# Fitting an antibody to a helical face of restriction endonuclease subunit S

A surface that mixes oily and charged side chains poses a chemical problem: a binder must shield the nonpolar groups from water without stranding the polar ones. Here an antibody Fv faced such a surface on restriction endonuclease subunit S from Cyanobacteriota. All structures and outcomes below were computed predictions, unverified by measurement.

Target: MPITPEIQALVNRLNQELNQTEQEATEGLNIVRPLLSRFPENDRLNQFFAYFSSVLFFVEASQTRRIQNIVESISDADVTEAEIQEPGEDLSTLLGRVLEVKIEVRLIITRWEK

Starting Fv: VH: QVQLQESGPGLVKPSETLSLTCTVSGFTIRNDIYHWVRQAPGKGLEWLGVIFADGVTVYNTPFTSRLTISVDTSKNQFSLKLSSVTAADTAVYYCARSSGASRLHWGQGTLVTVSS VL: EIVLTQSPDFQSVTPKEKVTITCRASQSVTDMLHWYQQKPDQSPKLLIKHANFLESGIPSRFSGSGSGTDFTLTINSLEAEDAATYYCQQTKKTPVTFGQGTKLEIK

HC and LC mark the binder's heavy and light chains, each numbered sequentially, and residues without a chain label belong to the target. Each step made one or two swaps in the template, the best design so far, and was compared with it.

## The heavy chain around target F57

Step 1 combined HC F52I with LC K92T, and predicted binding fell sharply. HC F52 had rested against F57, F58 and A61, whereas LC K92 only grazed E60. The variant had no reliable pose. The lost aromatic ring was the likelier cause, though this step did not separate the swaps.

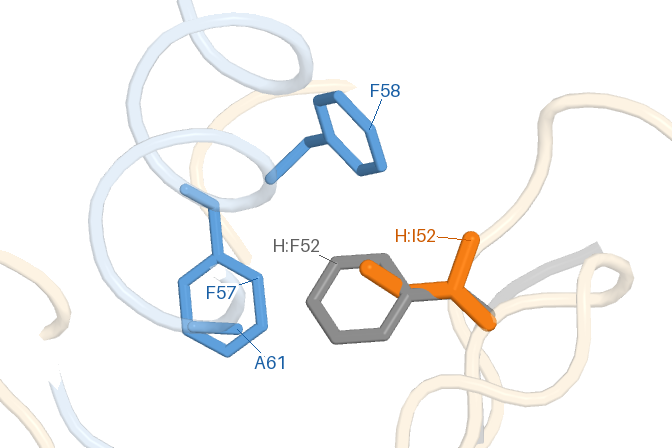
HC F52I beside target F57, F58 and A61, with the old side chain gray, the new one orange and target residues blue. Dashes in these pictures mark polar contacts in a single prediction; the description keeps to bonds found in a majority of the models.

In step 2, predicted affinity for HC I33T stayed about the same. Isoleucine had touched S54 and F57, while threonine held no lasting contact, suggesting that this packing contributed little. The template kept isoleucine.

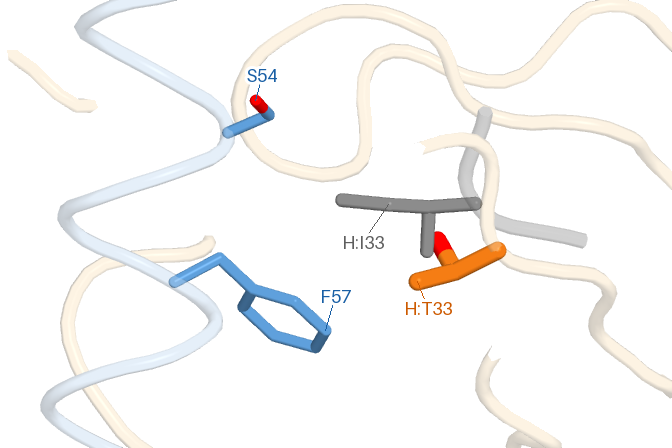
HC I33T with target S54 and F57.

Following HC H35L in step 3, the binder was expected to bind more weakly. Histidine had only brushed F57, yet the variant could not be placed with confidence. So faint a contact did not explain the loss.

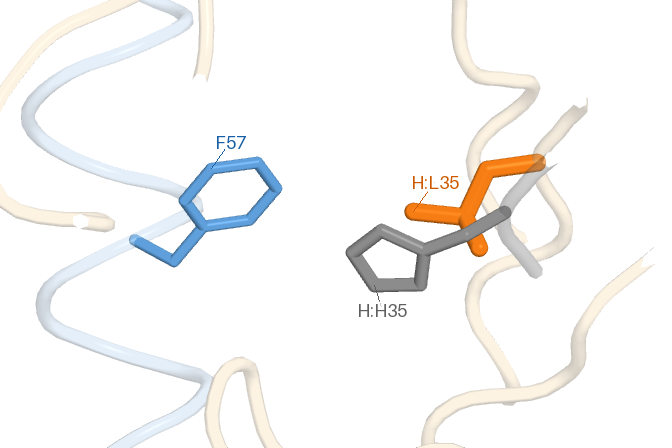
HC H35L beside target F57.

Step 4, HC F52W with LC P95G, seemed in the model to bind far less strongly than the template, and its pose was uncertain. Tryptophan may have been too large for the space beside F57, F58 and A61. Alternatively, glycine may have loosened the loop at LC P95, which had scarcely reached R65.

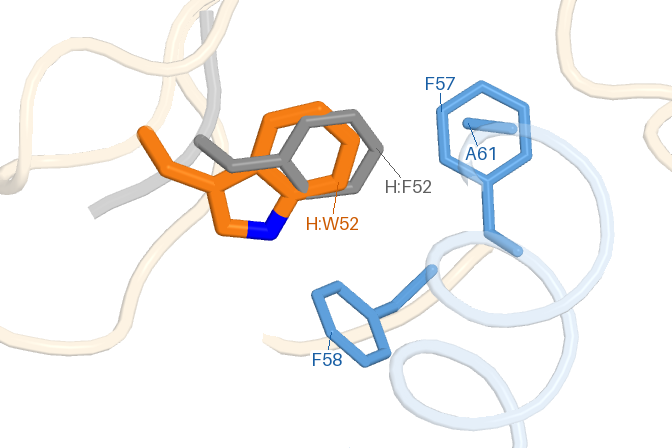
HC F52W, laid onto the earlier design's pose, with target F57, F58 and A61.

Put simply, HC F52V alone made predicted binding much weaker in step 5. No dependable pose remained. A short, branched side chain probably could not replace a flat ring spanning F57, F58 and A61.

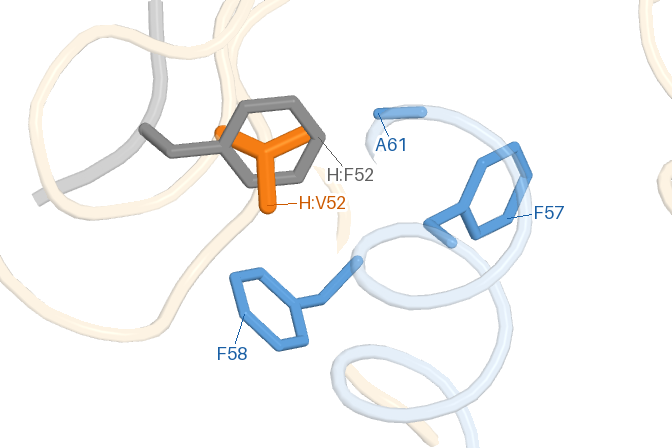
HC F52V with target F57, F58 and A61.

Checked in silico, HC V50I/G100H in step 6 looked like a downgrade. HC V50 had sat against F57, and HC G100 had skimmed A50 and S54. Either larger residue might have crowded the interface, but the uncertain pose left this unresolved.

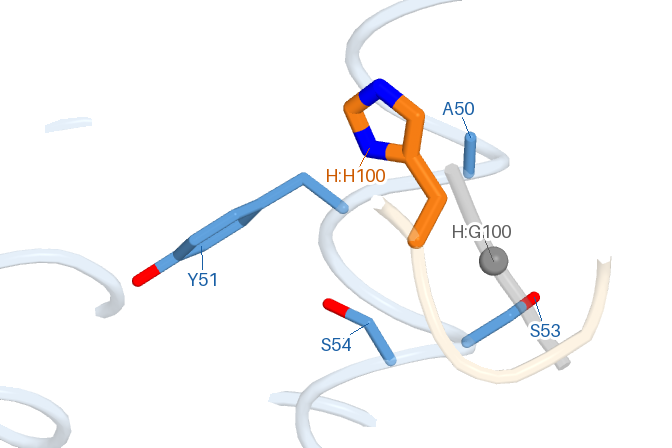
HC G100H with target A50, Y51, S53 and S54.

## The light-chain loops

With LC V96L in step 7, computed binding dropped steeply. This CDR-L3 valine had pressed against F57, and the variant lacked a convincing pose. Leucine is just as nonpolar but longer and differently branched, so shape probably mattered here.

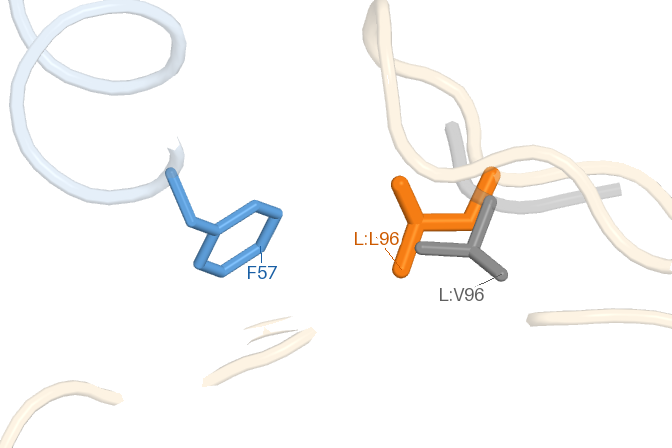
LC V96L beside target F57.

Predicted affinity for LC S56R in step 8 was essentially unchanged. A hydrogen bond to E41 gave way to a salt bridge with D43, while LC M32 lost its packing against L56. The exchange apparently brought no net benefit and was not retained.

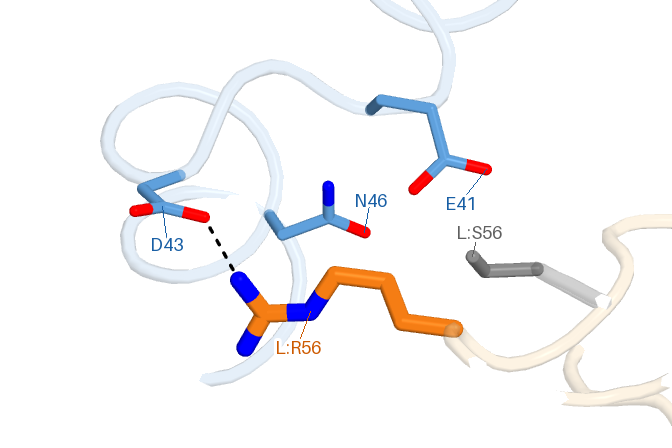
LC S56R with target E41, D43 and N46.

Following LC M32Y in step 9, modelled binding was far weaker. Methionine had lain against L56, and the tyrosine variant found no trustworthy placement. Its hydroxyl may have been ill suited to this oily spot, since burying a polar group without a partner is costly.

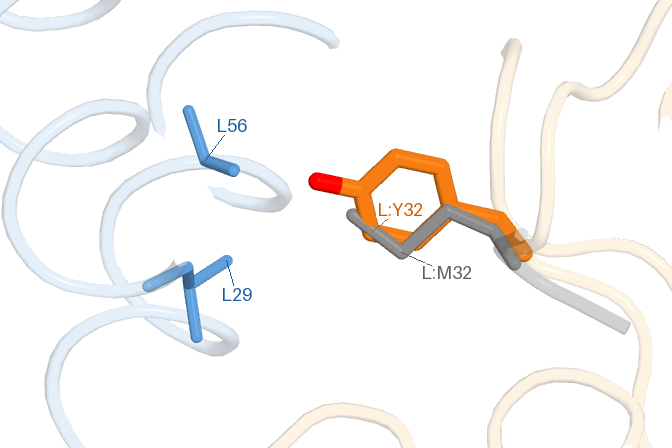
LC M32Y with target L29 and L56.

## Around the target's arginines

In step 10, HC D54M appeared in the model to bind more strongly and became the template. Aspartate had formed a salt bridge with R66. Methionine instead lay against F58 and R97, with a backbone hydrogen bond to R97. Nearby, HC V56 shifted from R66 to L94 and HC V58 from R65 to A61 and T64, while LC K49 lost its hydrogen bond to N46. Covering nonpolar surface plausibly outweighed the salt bridge, for which water competes.

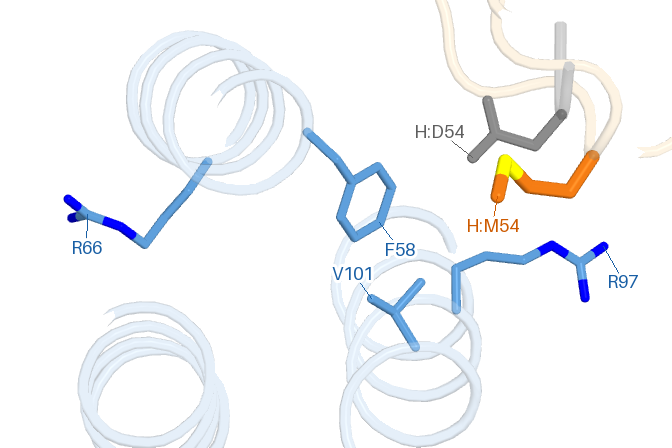
HC D54M with target F58, R66, R97 and V101.

In short, HC Y59R in step 11 left predicted binding much as before. Tyrosine had hardly touched Q68. Arginine sat near the like-charged R65, and HC T57 lost its hydrogen bond to that residue. The contacts did not explain why this cost so little, and tyrosine stayed.

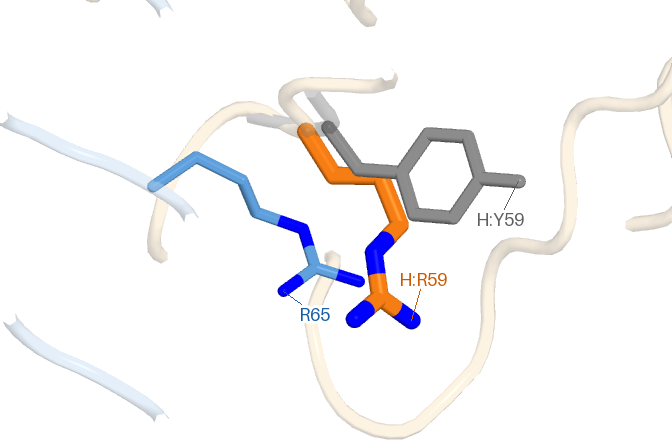
HC Y59R beside target R65.

Checked computationally, LC D31Y in step 12 looked like a wash. Ring packing against R33 replaced a salt bridge to it. LC H50 and LC N52 gained hydrogen bonds to R33, while HC T57 lost a backbone hydrogen bond to R65. These changes may have cancelled out, and the template kept aspartate.

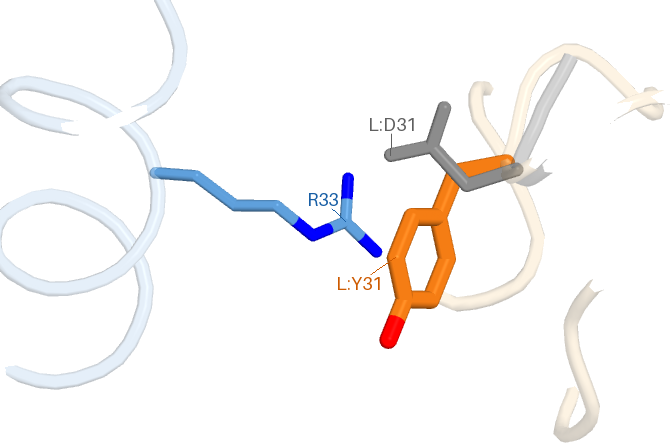
LC D31Y beside target R33.

## Heavy CDR2 and the light-chain contacts

For HC F52L with LC T91Y in step 13, predicted binding went down. Leucine reached F58 but gave up F57 and A61, and the new tyrosine merely brushed S53 and F57. HC M54 also lost F58, and HC T57 its backbone hydrogen bond to R65. The missing HC F52 ring was again a plausible cause, although the tyrosine may have contributed.

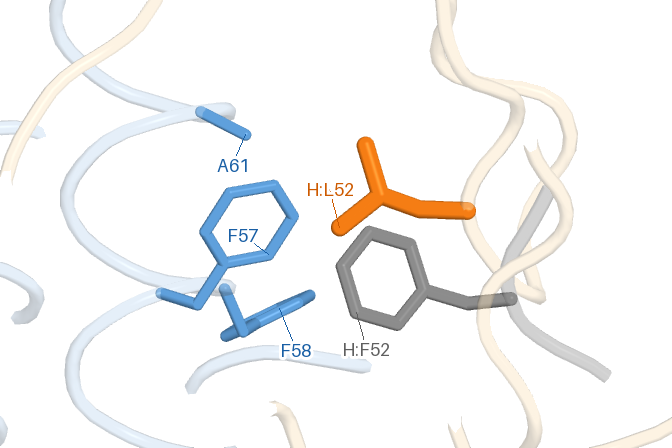
HC F52L with target F57, F58 and A61.

In step 14, predicted affinity for HC V56F with LC M32F rose, and both swaps entered the template. HC V56 had touched L94 and R97, whereas phenylalanine spread across A61, S62, R65 and L94. LC M32, by now only grazing L56, gave way to a ring that met both L29 and L56. Both rings seemed to cover more surface, so neither earned sole credit. The contrast with LC M32Y fitted a penalty for the hydroxyl, though the heavy chain also differed.

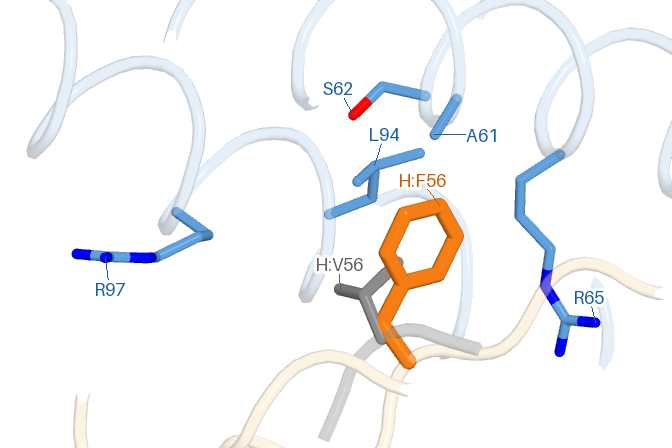
HC V56F with target A61, S62, R65, L94 and R97.

Following HC Y59S with LC F53W in step 15, binding was predicted to weaken. LC F53 had covered R33, L36, S37 and F49, but tryptophan retained only L36 and F49. LC F32 lost L56, and LC H50 its hydrogen bond to S53. The serine just skimmed R65, to which HC T61 and LC T94 gained hydrogen bonds. The larger ring may have unsettled the light chain's fit, but it was not tested alone.

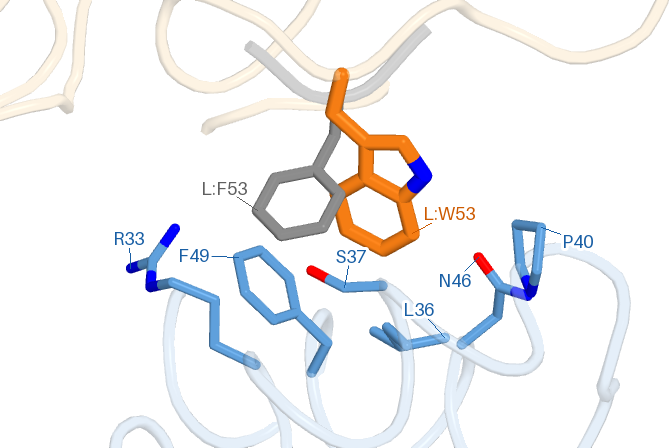
LC F53W with target residues including R33, L36, S37 and F49.

## Heavy CDR3

In step 16, HC R103F seemed by prediction to bind more strongly and was carried forward. Arginine had barely reached A50, and phenylalanine made no persistent target contact, although LC F32 gained packing against S53. Direct contacts did not explain the gain; removing a charge or reshaping the loop might have helped.

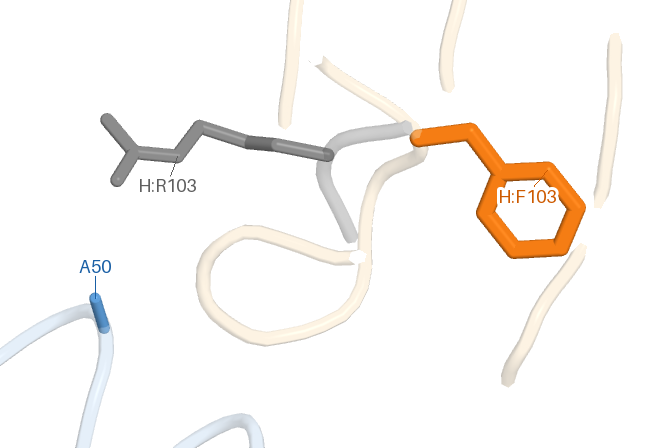
HC R103F beside target A50.

Put simply, HC I33L/G100Y in step 17 loosened the predicted grip. Tyrosine replaced glycine's faint contacts with packing against N46, F49 and A50 and hydrogen bonds to N46. However, leucine kept F57 while losing S54, and HC F52 lost F57. Added bulk in CDR-H3 may have displaced more valuable packing, though neither swap was isolated.

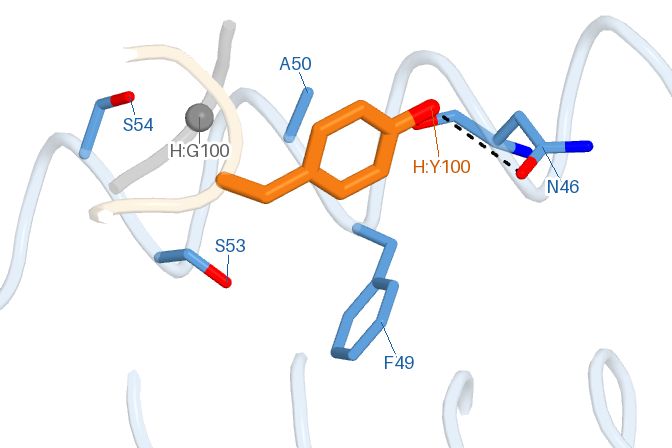
HC G100Y with target N46, F49, A50, S53 and S54.

## The whole interface

The best design carried HC D54M/V56F/R103F and LC M32F. It had a confidently modelled interface and was predicted to bind far more strongly than the start.

Final Fv: VH: QVQLQESGPGLVKPSETLSLTCTVSGFTIRNDIYHWVRQAPGKGLEWLGVIFAMGFTVYNTPFTSRLTISVDTSKNQFSLKLSSVTAADTAVYYCARSSGASFLHWGQGTLVTVSS VL: EIVLTQSPDFQSVTPKEKVTITCRASQSVTDFLHWYQQKPDQSPKLLIKHANFLESGIPSRFSGSGSGTDFTLTINSLEAEDAATYYCQQTKKTPVTFGQGTKLEIK

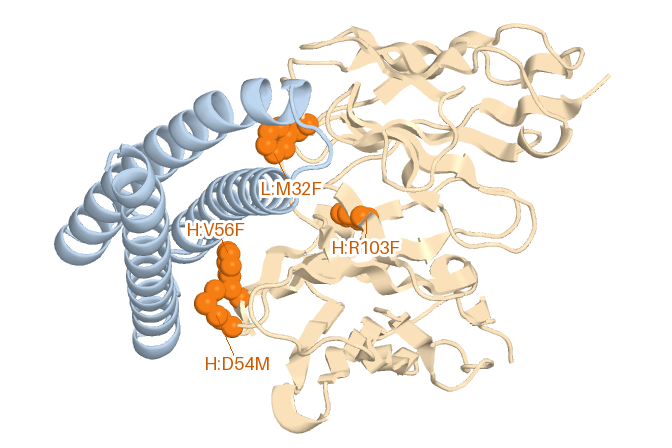
The final complex, with the target pale blue, the binder pale orange and side chains that differ from the start as orange spheres.

The predictions favored a closely fitted, largely nonpolar pocket around target F57, with phenylalanine at HC 52, histidine at HC 35, and valines at LC 96 and probably HC 50. Beside it, they favored methionine over aspartate at HC 54, and phenylalanines, tested together, at HC 56 and LC 32. Phenylalanine at HC 103 appeared to help indirectly. LC F53 covered the patch around L36, while LC H50 and LC T94, neither of them varied, supplied hydrogen bonds to S53, E60 and T64.

Exchanging polar contacts at LC 31 or LC 56 offered little. The predictions argued against replacing HC F52, lengthening LC V96 or placing tyrosine at LC 32 and, less certainly, against enlarging HC G100 or LC F53. Overall, they favored extra nonpolar coverage on the flanks, provided the fit around target F57 was preserved.